Interviewer: The target is a Rad52/Rad22 family DNA repair protein from Chroococcales, possibly one domain of it: MKLAEILNNLAQPVPKQKISKKGIFKDKKKIDEIDYIAWYNLCDLLDERCGIDGWSWSIKDVNQISNRLTLTGVLTIYGDDKSLTREATGTEDVDCSQYGDPSSNSEAMALRRCCAKFGLGRDLWR

The starting nanobody, numbered sequentially like the target, is: QVQLVESGGGLVQAGDSLRVSCAGSGFFSINRRTGWFRQAPGKEREFVASINFLGSTDYADSVRGRFTISRDNAESMMYLQMNSLKPEDTAVYYCAASNMLLSLSRGAEDYQYWGQGTQVTVSS

Modelled complex:
């Protein structure tokens, strides 16, 4: 599959079943709700739309300054003719361990942002 | 294509040591989040150990202090050194890999690539 065809596949709408919801709370009351794509569903979509060998994921520039973890995610899409790489940062408070893993949260953010740069799930970012 | 192949299983006596190995092939690099799970007959698959992209490790309580996970990135190999083996350690051991690099999650659902397994049998 040529890169242009893969990029068109990536930009197609995300199935409703792959979209998760997260409540936004203030004073123990739900005040809003957002849609997002969980990282494992993004990986499944990349496998389906690129092929299992059609993409790669790495990280670089992992830094911790004070209480903040930051990293750069690197997503590459491989076509039969050429490849395309896009990068995005992810960041999280190190102290979020009670409510999540800061490394997983930072990596998932970077992955979502990289995927959006390829059109995958972009509609959810409005 | 990503493939994971376990080796080094066998029959040993209680108290013995055994080292199982996992090799990656294709585009696979063992330099991601990888781990070991095991499944005894009639039981659900359970977490054993994991190592992330940065080398941070996690162990199930039942194996902590007896088992050591490690890897050799140059050879694309991951290992599980199992010391002081008990009959309760008898299981098929699976290596697994995740598309994510840093998390140490114990959940099997967070791993997308699995080997076929290697049998470890510990007789009393």
């Amino acid at each position: 599959m040529k890169l242009a065809e893969i990029l068109n596949n990536l930009a197609q709408p995300v199935p409703k079943q792959k979209i998760s919801k997260k409540g936004i709370f203030k004073d123990k009351k739900k005040i809003d709700e957002i849609d997002y794509i969980a990282w494992y569903n993004l990986c499944d979509l990349l496998d389906e739309r690129c092929g299992i060998d059609g993409w790669s994921w790495s990280i670089k520039d992992v830094n911790q300054i004070s209480n903040r973890l930051t990293l750069t995610g690197v997503l590459t899409i491989y076509g039969d003719d050429k490849s395309l790489t896009r990068e995005a940062t992810g960041t999280e408070d190190v102290d979020c361990s009670q409510y999540g893993d800061p490394s997983s949260n930072s990596e998932a953010m970077a992955l979502r942002r990289c995927c959006a740069k390829f059109g995958l799930g972009r509609d959810l970012w409005r | 294509q990503v493939q994971l192949v376990e080796s080094g299983g066998g029959l040993v006596q209680a108290g013995d040591s055994l080292r199982v190995s996992c090799a990656g092939s294709g585009f696979f690099s063992i330099n991601r989040r990888t781990g070991w799970f095991r499944q005894a007959p009639g039981k659900e698959r359970e977490f054993v150990a994991s190592i992330n992209f940065l080398g941070s490790t996690d162990y199930a309580d039942s194996v902590r202090g007896r088992f050591t996970i490690s890897r050799d990135n140059a050879e694309s190999m991951m290992y599980l050194q199992m010391n002081s083996l008990k009959p309760e350690d008898t299981a098929v051991y699976y290596c697994a890999a995740s598309n994510m690099l840093l998390s140490l999650s114990r959940g099997a659902e967070d791993y997308q690539y699995w080997g076929q397994g290697t049998q470890v049998t510990v007789s009393s």

Where does it sit?

Designer: Mainly its CDR3 loop lies across the target's helical residues Trp39, Cys43 and Glu107 and a strand running from Trp55 to Ile59. All structures and outcomes here are predictions rather than measurements, and may be mistaken.

Interviewer: Edits are to the binder, each judged against the working design, the best so far. What about Leu101 to Phe, in CDR3?

Designer: It is superior by the score and becomes the working design. Like leucine, Phe101 touches the target's Trp57, Ser58, Ile59 and Glu107, with a backbone hydrogen bond to Glu107. The ring probably fills this spot better, although the binder's Ser103 loses a hydrogen bond.

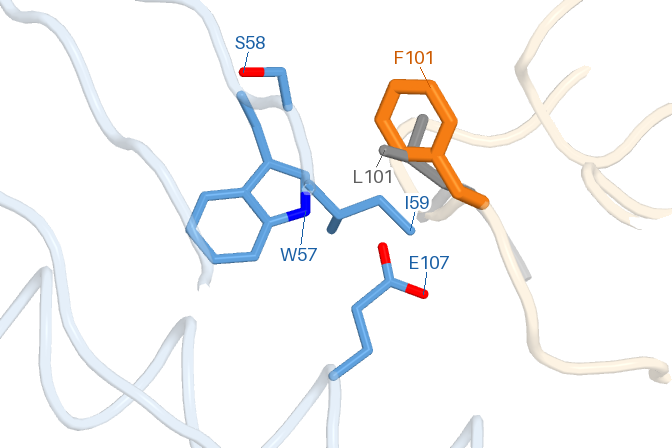
Leu101 to Phe is shown beside target Trp57, Ser58, Ile59 and Glu107, with the old side chain gray, the new orange and the target blue. In every panel, a dashed line is a polar contact in that particular model; the discussion ignores those that don't recur across predictions.

Interviewer: Met100 to Gly with Leu102 to Phe, both in CDR3?

Designer: Far inferior by the score, with no reliable placement on the target. Glycine removes the side chain lying against the target's Trp39, Glu107 and Ala108, while phenylalanine may crowd its Ile59. Either could be responsible.

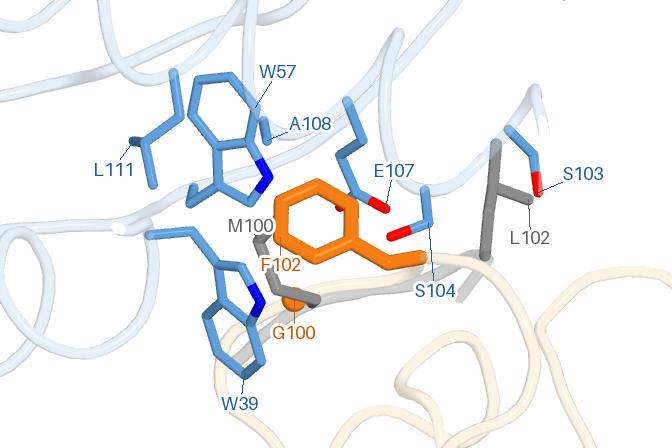
Met100 to Gly and Leu102 to Phe are overlaid on the earlier pose near target Trp39 and Glu107.

Interviewer: Phe101 to Lys with Asp110 to Ile, further along CDR3?

Designer: By the score this is far inferior, and its position is uncertain. Lysine brings charge to a largely hydrophobic patch, while isoleucine replaces an acid touching the target's Trp39.

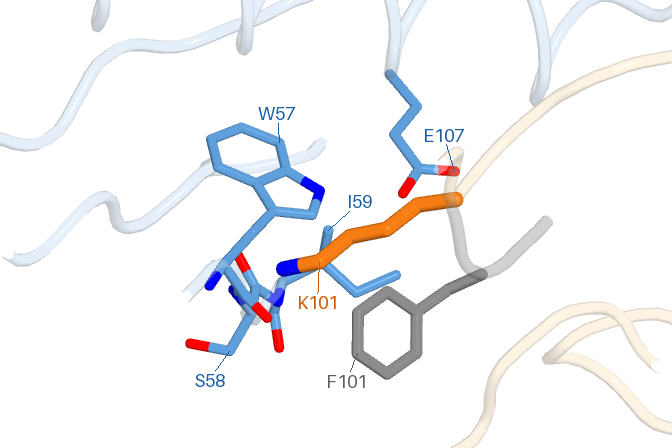
Phe101 to Lys is overlaid on the earlier pose near target Trp57 and Ile59.

Interviewer: Phe101 to Arg with Arg106 to Ile?

Designer: Also far inferior by the score, with no convincing complex. Arg106 in CDR3 has no stable target contact, so I suspect the charge replacing the ring, without being able to isolate it.

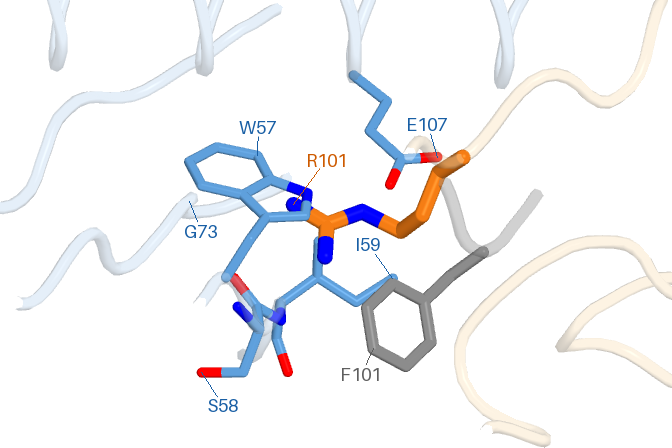
Phe101 to Arg is overlaid on the earlier pose near target Trp57, Ile59 and Glu107.

Interviewer: Met100 to Lys with Arg106 to Tyr?

Designer: The score rates it far inferior, and no dependable pose emerges. Lysine is long like methionine, but its charge may be costly to bury beside the target's Trp39.

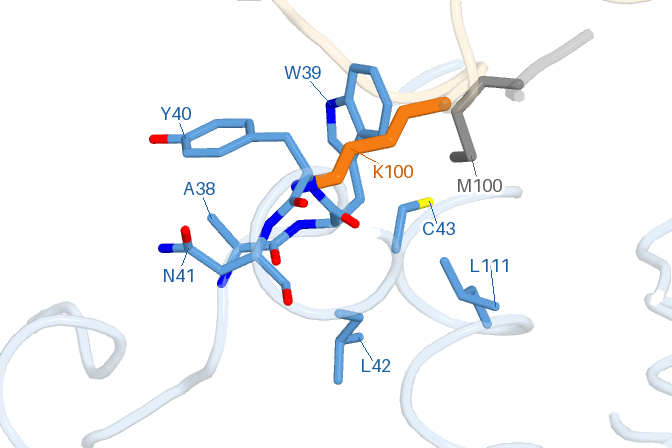
Met100 to Lys is overlaid on the earlier pose near target Trp39 and Leu111.

Interviewer: Met100 to Glu with Phe101 to Trp?

Designer: That variant is far inferior by the score and cannot be placed confidently. Glutamate might repel the target's Glu107, and tryptophan might be too bulky for the strand.

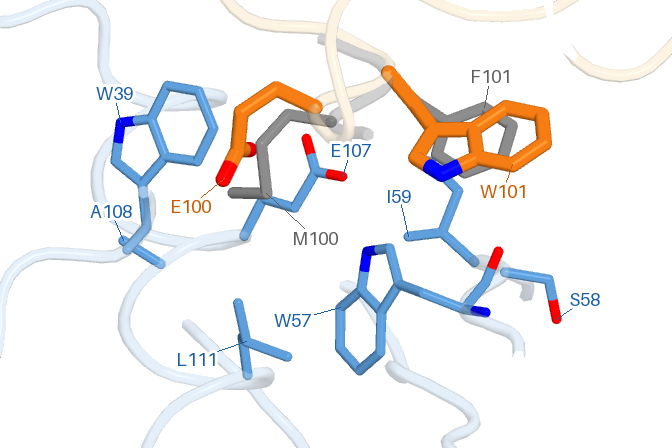
Met100 to Glu and Phe101 to Trp are overlaid on the earlier pose near target Trp57 and Glu107.

Interviewer: Ser98 to Asn, early in CDR3?

Designer: Far inferior by the score, leaving the pose unresolved. Serine only grazes the target's Trp39, so contacts explain little. Perhaps the loop needs a small residue here.

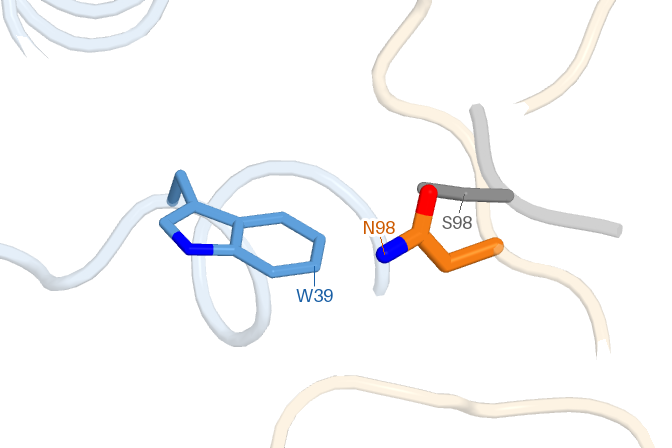
Ser98 to Asn is shown beside target Trp39.

Interviewer: Ala108 to Pro with Asp110 to Glu, both in CDR3?

Designer: This pair is superior by the score and is kept. The longer Glu110 still touches the target's Trp39 and also reaches its Tyr40, as the binder's Glu109 now does. Position 108 makes no lasting contact either way, though proline may stiffen the loop.

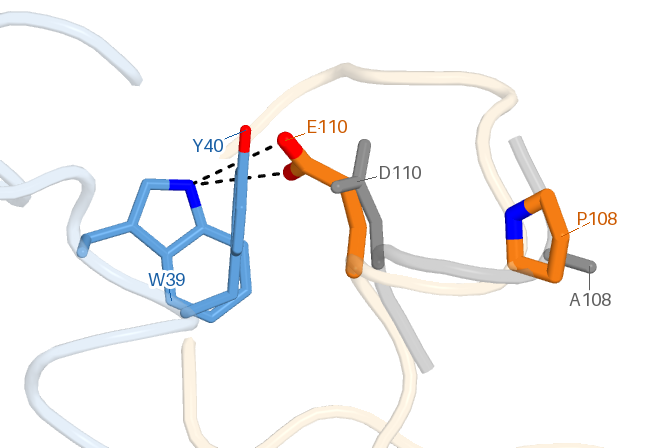
Ala108 to Pro and Asp110 to Glu are shown with target Trp39 and Tyr40.

Interviewer: Met100 to His with Glu110 to Lys?

Designer: It is far inferior by the score, without a trustworthy pose. Two contacts with the target's Trp39 change together: a flexible hydrophobic chain becomes a polar ring, and a charge reverses.

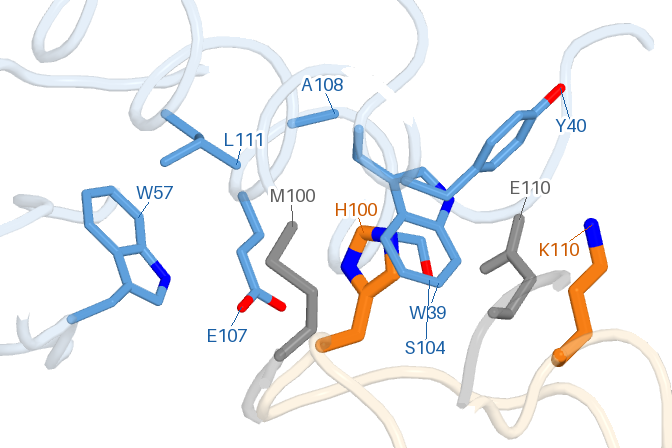
Met100 to His and Glu110 to Lys are shown near target Trp39, Tyr40 and Glu107.

Interviewer: Met100 to Leu with Leu102 to Pro?

Designer: By the score, far inferior, and the nanobody finds no clear position. Leucine stays hydrophobic but branches. Proline lacks a backbone NH, which could cost position 102 its hydrogen bond to the target's Glu107.

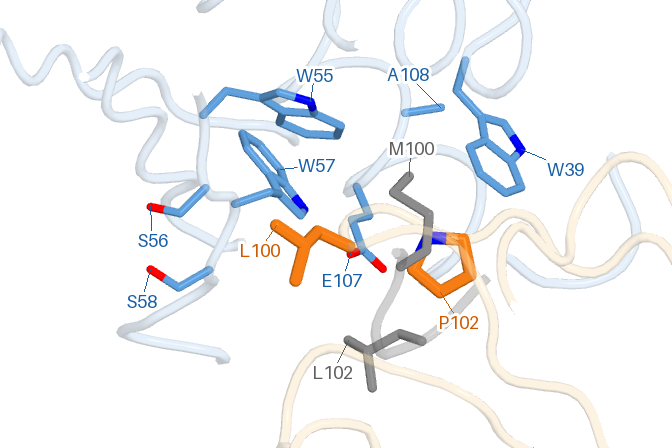
Met100 to Leu and Leu102 to Pro are overlaid on the earlier pose near target Trp39 and Glu107.

Interviewer: Arg32 to Lys, in CDR1, with Phe101 to Leu?

Designer: The variant is inferior by the score. Lys32 loses arginine's hydrogen bond to the target's Trp57 backbone, and Leu101 keeps its backbone bond to Glu107 but no longer packs against it. The binder's Tyr113 gains contacts with the target's Asp47 and Ile52, apparently too little to compensate.

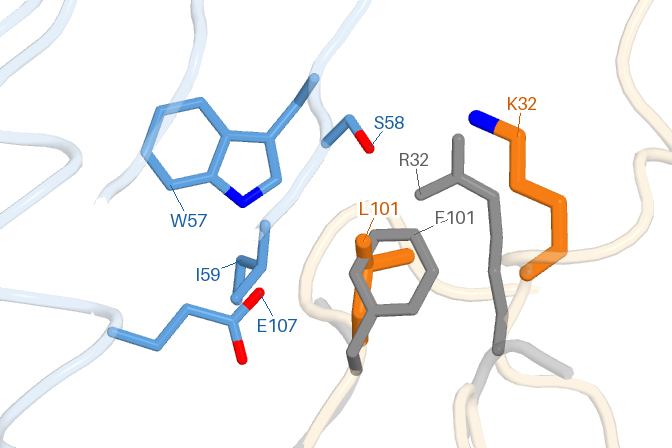
Arg32 to Lys and Phe101 to Leu are shown with target Trp57, Ile59 and Glu107.

Interviewer: Glu110 to Asp alone?

Designer: That is inferior by the score. Aspartate keeps the target's Trp39, but neither it nor the binder's Glu109 reaches the target's Tyr40. With the charge unchanged, glutamate's extra length seems to matter.

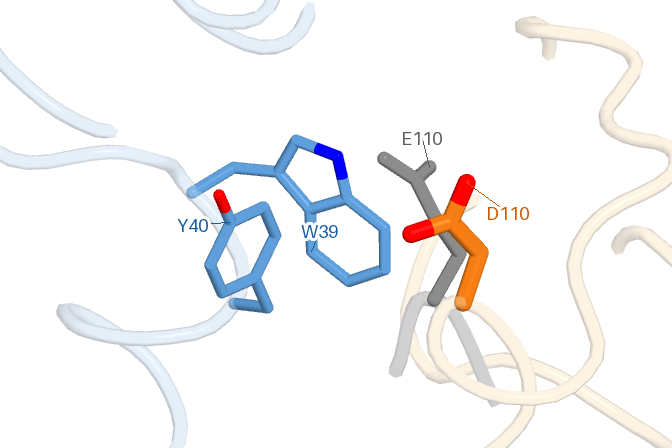
Glu110 to Asp is shown beside target Trp39 and Tyr40.

Interviewer: Leu102 to Asp with Leu104 to Val, in CDR3?

Designer: The score makes it far inferior, and the predicted complex is unreliable. Leu104 has no consistent contact here. The likelier cause is an acid replacing Leu102, beside the target's hydrophobic Ile59 and acidic Glu107.

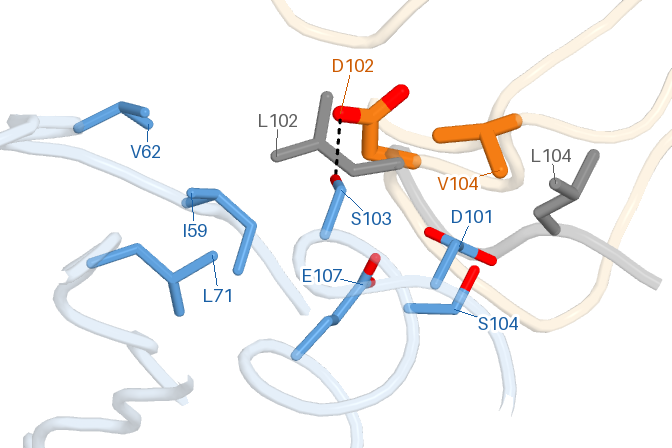
Leu102 to Asp and Leu104 to Val are shown near target Ile59 and Glu107.

Interviewer: Arg33 to Val, in CDR1, with Phe101 to Val?

Designer: Inferior by the score. Val101 keeps the backbone bond to the target's Glu107 but packs only against Ile59, probably being too short to cover the strand. Val33 gives up a faint touch on the target's Trp39. The binder's Arg32 and Leu102 also lose contacts, while its Met100 and Ser103 gain some.

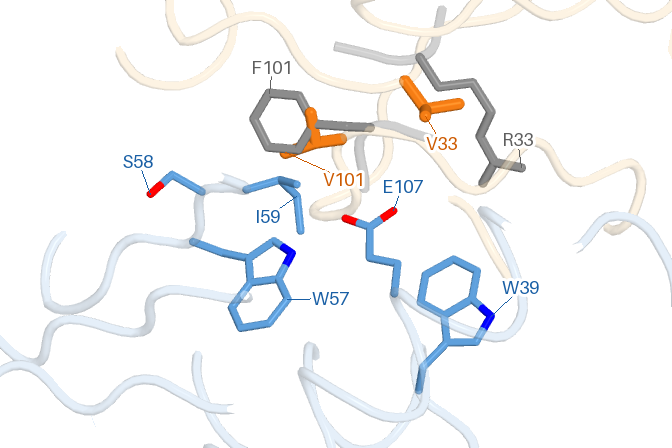
Arg33 to Val and Phe101 to Val are shown with target Trp39, Trp57 and Ile59.

Interviewer: Arg33 to Leu with Asp58 to Pro, in CDR2?

Designer: This one is superior by the score, so both edits carry forward. Neither new residue steadily touches the target, and the contacts do not explain the gain.

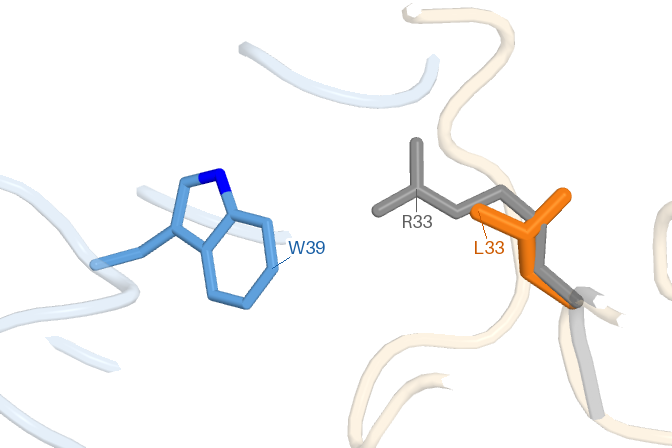
Arg33 to Leu is shown near target Trp39.

Interviewer: Asn99 to Leu with Leu104 to Asn, both in CDR3?

Designer: By the score it is inferior. Leu99 retains the target's Cys43 and Trp55. Position 104, which in the current working design packs against and hydrogen-bonds to the target's Asp101, keeps both interactions. The binder's Met100 loses the target's Ala108, but the cause of the decline is unclear.

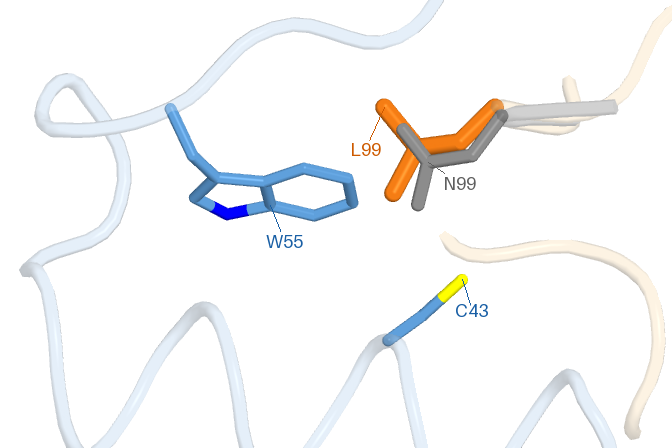
Asn99 to Leu is shown beside target Cys43 and Trp55.

Interviewer: Asn99 to Arg with Gln112 to Phe, late in CDR3?

Designer: The pair is superior by the score and is adopted. Arg99 still lies against the target's Cys43 and Trp55 and adds a salt bridge to its Asp47. That plausibly drives the gain, though the edits are not separated. Phe112 merely brushes Asp47, where glutamine brushed Trp39 and Tyr40. The binder's Phe53 gains the target's Val62, while its Arg32 and Met100 lose their contacts with Trp57 and Ala108, respectively.

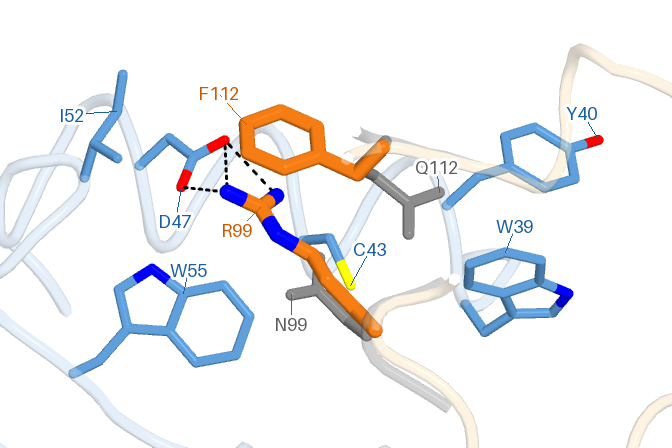
Asn99 to Arg and Gln112 to Phe are shown with target Cys43, Asp47 and Trp55.

Interviewer: Which design is best overall?

Designer: This latest one, carrying Leu33, Pro58, Arg99, Phe101, Pro108, Glu110 and Phe112. It is far superior to the start by the score, with a moderately confident predicted interface. Its sequence is: QVQLVESGGGLVQAGDSLRVSCAGSGFFSINRLTGWFRQAPGKEREFVASINFLGSTPYADSVRGRFTISRDNAESMMYLQMNSLKPEDTAVYYCAASRMFLSLSRGPEEYFYWGQGTQVTVSS

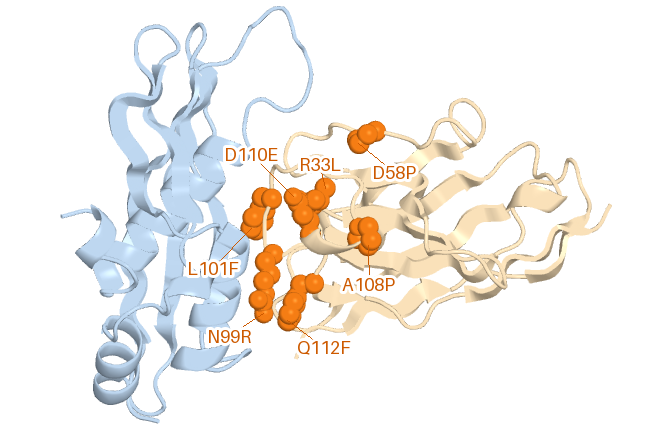
The final complex is shown with the target pale blue, the binder pale orange and changed side chains as orange spheres.

Interviewer: What does this target want from a binder?

Designer: The predictions favor a largely hydrophobic CDR3 core: Met100 against the target's Trp39, Phe101 across its Trp57 to Ile59, and Leu102 on its Ile59, with both 101 and 102 bonding through their backbones to its Glu107. Around that, they favor a long basic residue at 99 reaching the target's Asp47, glutamate over aspartate at 110, and CDR2's Phe53 against the target's Ile59 and Val62.

They disfavor asparagine at 98, smaller side chains at 101, and charges at 100 to 102. Every variant replacing Met100 or Leu102 fares badly too, but those warnings, like the one on charges, rest on paired edits.